The target is a thioredoxin family protein from Bacillaceae. Its site is a largely helical surface, where a nonpolar patch is bordered by charged side chains.

Target sequence: MIELQPKQWTEFTKQHGVHYVYFYTPLCGTCQLATKMLKVVGEALDVNIFSCNLNFIPEKARQYEIESVPCLTIWRDGTIIEKIYAFHSVQHLYEIIKRYE

Starting minibinder: NEIQRIGRQVQRVIDRLARQFNGTLIAFFRFFNTFLLQNARDPNDVREFLRFLRRIAGAEDEEGVFEELLEVKRRIGRRIKARQ

In silico complex, binder last:
């Protein structure tokens, strides 16, 4: 899982194809489990999932209308095409991400 | 077939481990067994996971077990991808 630093966002939004960004904060209790689920899914599908700590870049929550954490976003060609707030199970997340792979 | 037979052995071991480990970790074990039954072509990949589960039986460090699970998944996952 690769943490997006504030300075990396400009280049990230220019990339083509499908990308995954997970929004979280360190003090979010439910984020600890969400992080583990996404690590498990990322290893199973051999995909890189980027992470964004909203304590460091809170303006991204407003810019991309991230209403709560944890939140997994799926991007295509620099635009969010899906937001997931419900982390029901590792199998559920696996099936969602697999659709784009 | 042999993969299905070993997969049933894995399920029985996971059921025993459910008395020892928290429900989150057990759910990750079950997910990976399902993943192997759907994707593995070599029974040795499923045997490796079975050996892992037997090795961590009785372990007290659940965070350590989770990190070992990620490593086992990475190693097995690479082999599955290489055969595709």
């Amino acid at each position: 899982m690769i943490e997006l630093q504030p300075k990396q966002w400009t280049e990230f939004t220019k990339q083509h194809g499908v990308h995954y960004v997970y929004f979280y904060t360190p003090l979010c209790g439910t984020c600890q489990l969400a992080t583990k689920m996404l690590k498990v899914v990322g290893e199973a599908l051999d995909v890189n999932i980027f992470s964004c700590n909203l304590n460091f870049i809170p303006e991204k929550a407003r810019q991309y209308e991230i209403e709560s954490v944890p939140c997994l976003t799926i991007w295509r060609d620099g635009t969010i095409i899906e937001k997931i707030y419900a982390f029901h199970s590792v199998q559920h997340l696996y099936e969602i991400i697999k659709r784009y792979e | 077939n042999e993969i299905q037979r070993i997969g049933r052995q894995v399920q029985r071991v996971i059921d025993r481990l459910a008395r020892q480990f928290n429900g989150t970790l057990i759910a990750f074990f079950r997910f990976f067994n399902t993943f192997l039954l759907q994707n593995a072509r070599d029974p040795n990949d499923v045997r490796e996971f079975l050996r892992f589960l037997r090795r961590i039986a009785g372990a007290e460090d659940e965070e350590g077990v989770f990190e070992e699970l990620l490593e086992v998944k990475r190693r097995i996952g690479r082999r599955i991808k290489a055969r595709q």

Binder helix 2 lays F28, F31 and F35 across the patch formed by target M37, V40, A44, V90 and Y94. Helix 4 adds F66 and L70 against target V40 and runs past the charged K36, K39, E43 and D46. Every structure and binding outcome here is a prediction from modeling, not a measurement. Each variant is built on the best design so far, called the parent, and edits always refer to the binder.

Following F31Y and E63F, the target is predicted to be bound far worse than by the parent. In the parent, F31 sits among target V40, A44, V90, Q91 and Y94, while E63 forms a salt bridge with target K36. The variant has no reliable pose. A hydroxyl in a mostly nonpolar spot and a lost charge pair are both plausible causes.

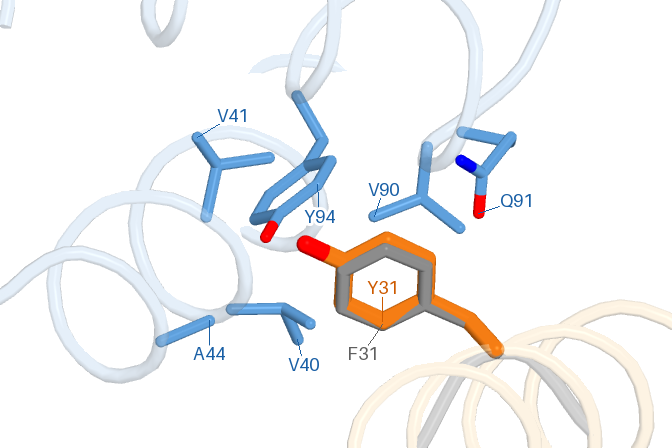
F31Y, overlaid on the parent's pose, near target V40, A44, V90 and Y94, with the old side chain gray, the new one orange and target residues blue. Throughout, dashed lines are the polar contacts of just the one model drawn; the discussion ignores those that don't recur across predictions.

With the parent as the baseline, A27I and F31L sharply lower predicted affinity. A27, on helix 2, has no lasting target contact, and the model cannot place the variant with confidence. Leucine may fit the site differently from a flat ring, or isoleucine may crowd its neighbors.

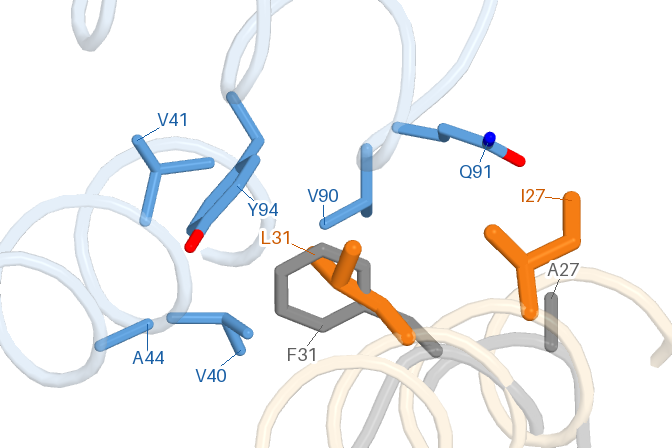
F31L and A27I, with target V40, A44, V90, Q91 and Y94.

Set against the parent, the F31M and R74K variant is far inferior in modeled binding. Methionine swaps the ring for a flexible chain, and lysine replaces the arginine that pairs with target E43. The positive charge survives, but with no dependable pose, neither edit can be singled out.

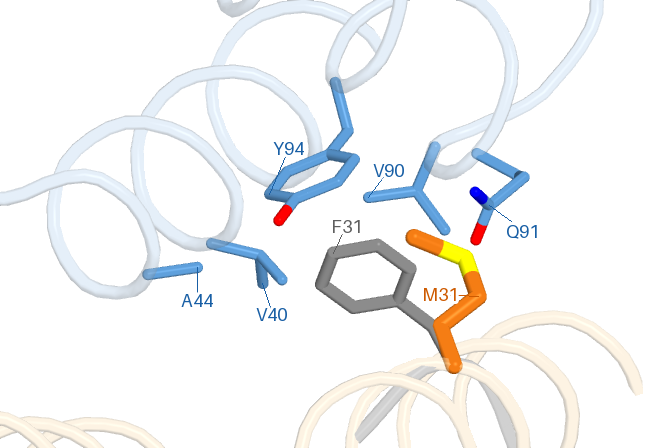
F31M, overlaid on the parent's pose, beside target V40, A44, V90, Q91 and Y94.

Think of F28H with F35H as a large downgrade to predicted binding. F28 rests on target K36, M37, V40 and V90, and F35 on A44 and Y94. Histidine is smaller and more polar, so the pair may cover this greasy surface poorly. How the variant would sit is uncertain.

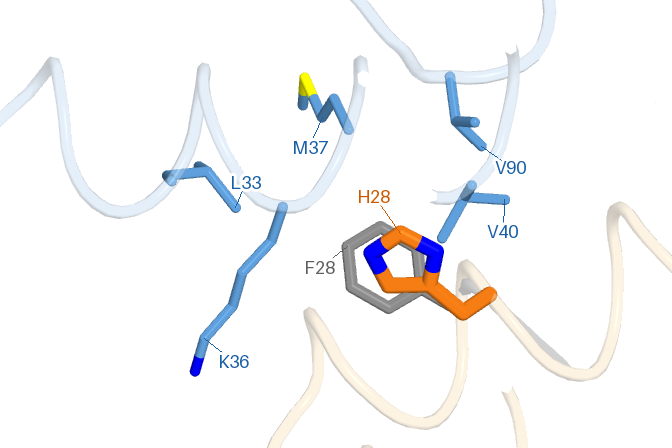
F28H among target L33, K36, M37, V40 and V90.

For I6V with G77A, the computed result is a gain in binding over the parent. Position 6, on helix 1, has no steady target contact before or after. Neither does G77, but A77 packs against target A44. Alanine also favors a helix more than glycine does, making it the likelier contributor, though the edits are not tested apart. Both carry forward.

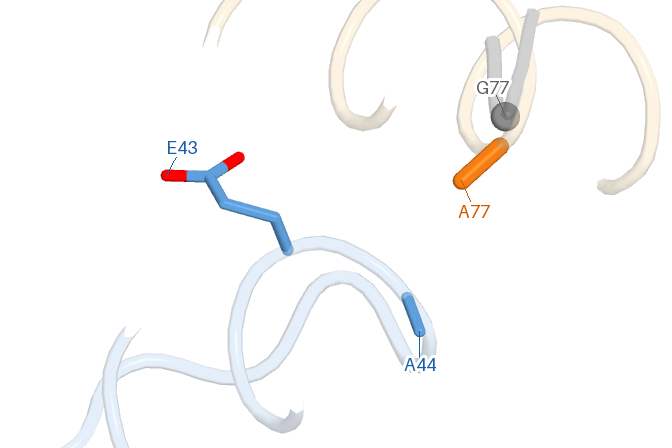
G77A next to target E43 and A44.

Following R19P and K73I, predicted binding is greatly enhanced. K73 hydrogen bonds to the backbone of target V40, whereas I73 packs against E43 and A44. Binder T24 also gains a contact with target L33. A nonpolar side chain may seal this part of the interface better than lysine, though P19, on helix 1 and without steady target contact, could help by shaping the binder. This variant becomes the parent.

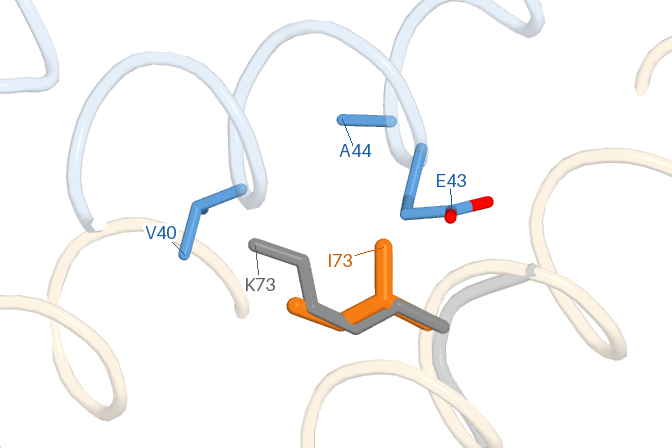
K73I alongside target V40, E43 and A44.

After F31A and F35L, the target is expected to be bound about as well as by the parent. A31 keeps only target V90 from the ring's contacts, L35 keeps only Y94, and T24 lets go of L33. Meanwhile, binder F28 reaches target L33, and binder Q38 and N39 hydrogen bond to target Q91 and Y94, respectively. These gains may offset the lost packing, so neither ring is indispensable here. The parent stays.

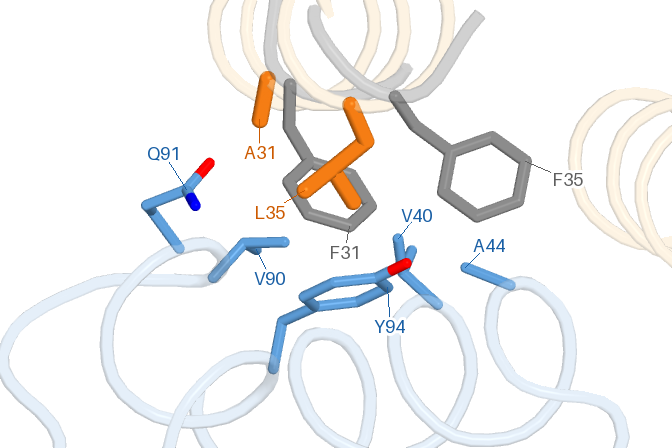
F31A and F35L facing target V40, A44, V90, Q91 and Y94.

Relative to the parent, F31I and R78V lower computed affinity by a wide margin. I31 touches only target V90. R78, on helix 4, forms a salt bridge with target D46, which V78 hardly reaches. Alanine at 31 gives up the same packing without this penalty, so the difference may lie in the compensating contacts it came with, or in the loss at 78.

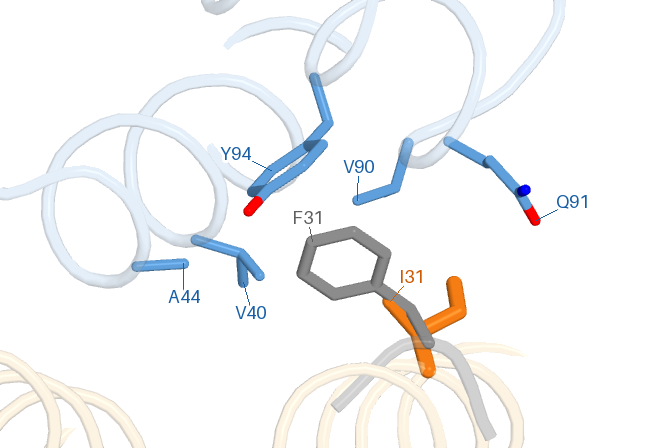
F31I with target V40, A44, V90, Q91 and Y94.

The F31Y and L70A variant proves far inferior to the parent in predicted binding. Alanine removes most of the side chain that leans on target K39 and V40, and no trustworthy pose emerges. Tyrosine at 31 has now fared poorly with two different partners, which casts suspicion on it without clearing L70A.

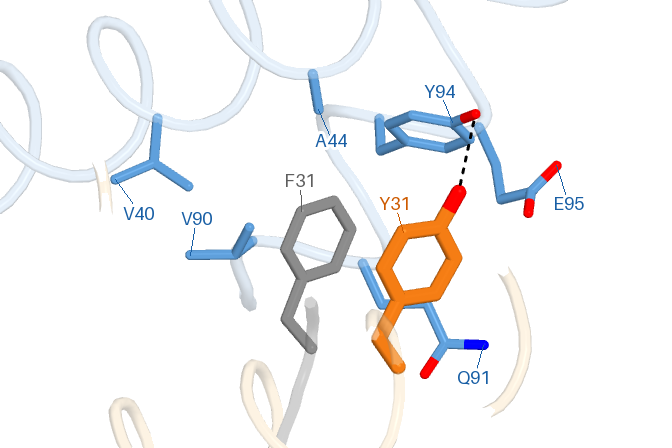
F31Y near target V40, A44, V90, Q91, Y94 and E95.

Think of E63M with I73V as neutral for modeled binding. M63 gives up the salt bridge and only grazes target K36, while V73 retains the packing on target E43 and A44. The charge pair appears dispensable here, and a smaller branched side chain seems sufficient at 73. Neither edit is kept.

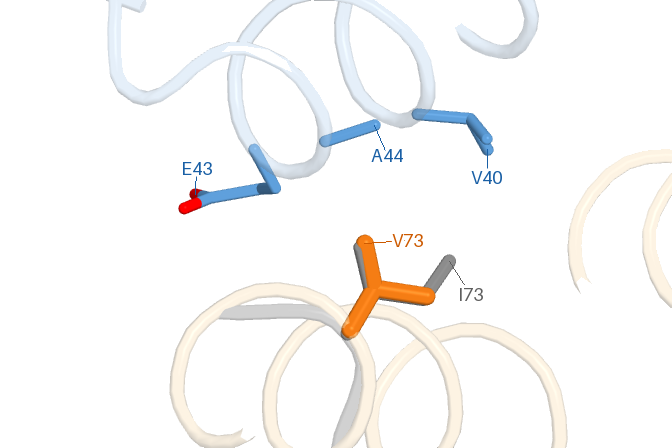
I73V beside target V40, E43 and A44.

For F28Y with R78K, the prediction is parity with the parent's binding. Y28 covers the same target residues as phenylalanine, K36, M37, V40 and V90, and K78 preserves the salt bridge to target D46. Both edits conserve the relevant chemistry, and the parent is retained.

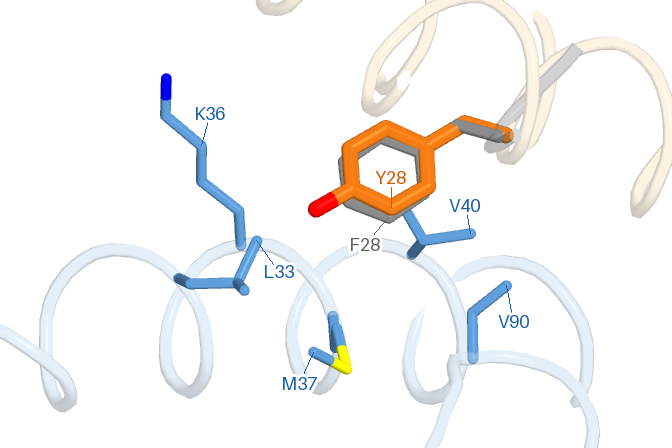
F28Y among target L33, K36, M37, V40 and V90.

Following F29M and E62Q, predicted binding is essentially unaltered. Position 29 on helix 2 and position 62 on helix 4 make no sustained target contact in either design. That probably explains the lack of effect, and the edits are dropped.

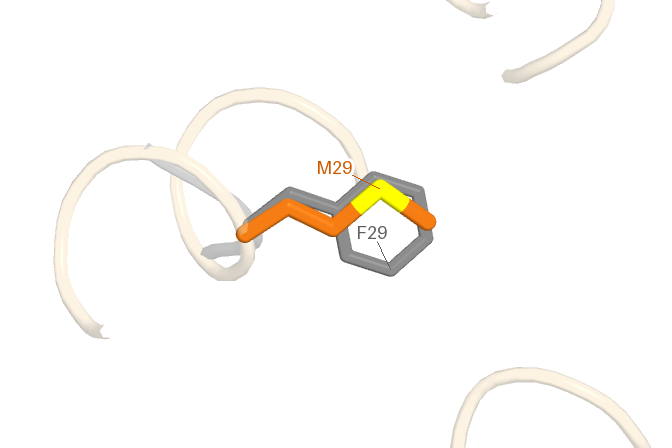
F29M, with no target residue near enough to draw.

With F35E and R78Q, the target should be bound about as well as by the parent, according to the model. E35 loses target A44 but still lies against Y94, and Q78 replaces the salt bridge to target D46 with a hydrogen bond. Position 35 evidently tolerates a charge, and a neutral polar partner seems enough for D46. The parent stands.

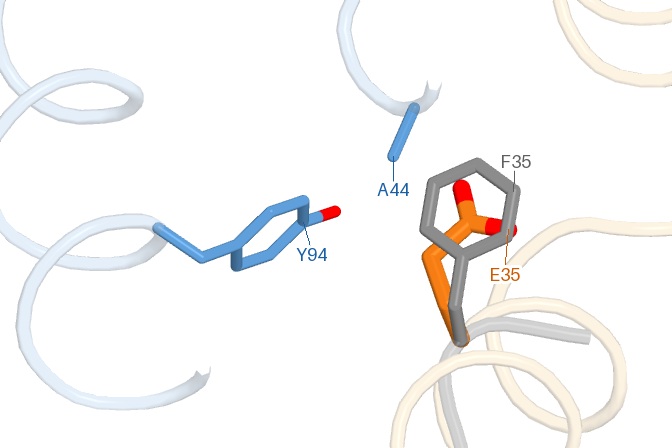
F35E beside target A44 and Y94.

Taking the parent as the baseline, N1S and A77S keep predicted affinity about level. Position 1, in a loop at the start of the chain, stays free of steady contact. S77 still packs on target A44 and adds a hydrogen bond to its backbone. The bond brings no clear benefit, perhaps because burying a hydroxyl has its own cost, and alanine stays.

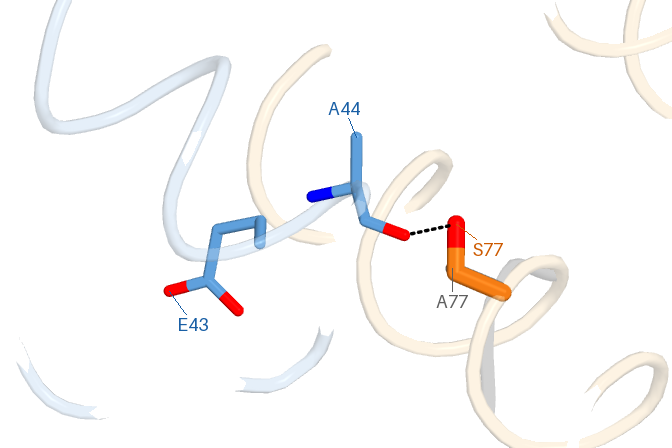
A77S next to target E43 and A44.

Compared with the parent, the F28M and K81E variant is indistinguishable in computed binding. M28 maintains the contacts with target K36, M37, V40 and V90, suggesting that nonpolar bulk can stand in for a ring. E81 turns a salt bridge with target D46 into a meeting of like charges. The contacts do not explain why this goes unpunished, and the variant is not adopted.

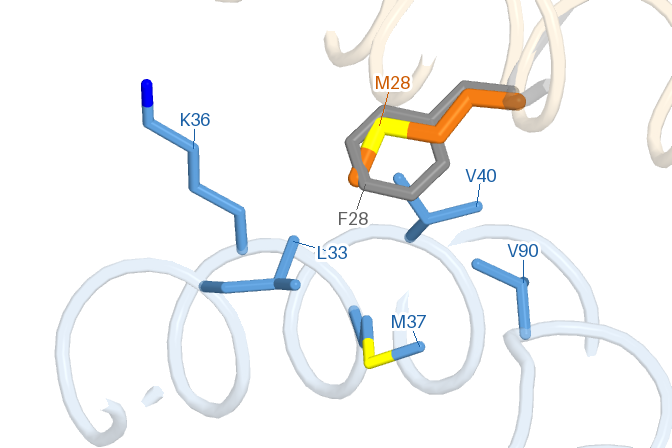
F28M among target L33, K36, M37, V40 and V90.

Think of Q9R with F28Y as making little difference to predicted binding. Position 9, on helix 1, has no steady target contact with either side chain. Y28 again reproduces the packing on target K36, M37, V40 and V90, supporting the idea that there is room for its hydroxyl. The parent is unchanged.

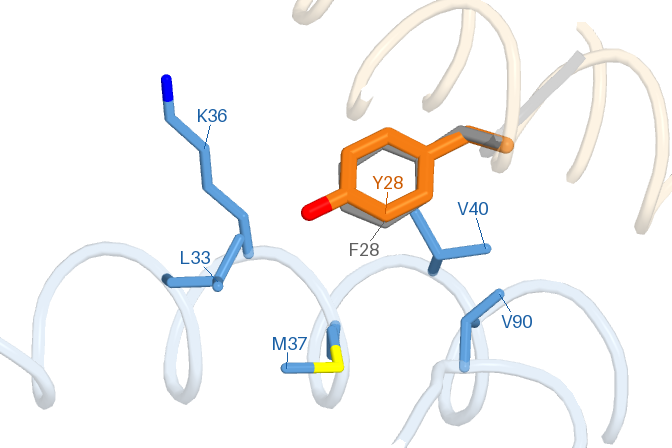
F28Y with target L33, K36, M37, V40 and V90.

The best design overall carries I6V, R19P, K73I and G77A. It has a confidently modeled interface and is predicted to bind far better than the starting design.

Final sequence: NEIQRVGRQVQRVIDRLAPQFNGTLIAFFRFFNTFLLQNARDPNDVREFLRFLRRIAGAEDEEGVFEELLEVIRRIARRIKARQ

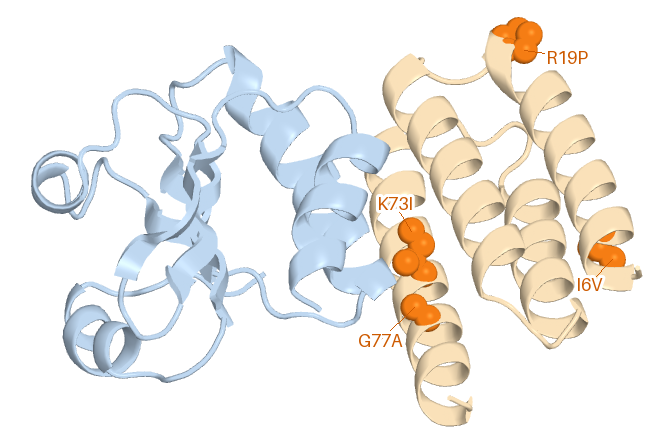
The final complex, with the target pale blue, the binder pale orange and side chains that differ from the start as orange spheres.

The predictions favor a binder that covers the target's nonpolar patch from two helices. On helix 2, position 28 suits a large, mostly nonpolar side chain over target M37, V40 and V90, with phenylalanine, tyrosine and methionine all serving. Phenylalanine is the safest choice at 31: alanine holds level alongside F35L, but every variant with tyrosine, leucine, methionine or isoleucine there is predicted to bind far worse, always in company with another edit. Position 35 accepts leucine or glutamate against target Y94.

On helix 4, the favored design keeps F66 and L70 against target K39 and V40, and R74 paired with target E43. Near target A44, the predictions favor a branched nonpolar residue at 73 and a small one, alanine or serine, at 77. Position 78 does well with arginine, lysine or glutamine reaching target D46, while the salt bridges from 63 and 81 appear optional. Beyond the risky swaps at 31, the predictions argue against histidines at both 28 and 35, and for caution with alanine at 70, lysine at 74 and valine at 78, each seen only alongside a change at 31.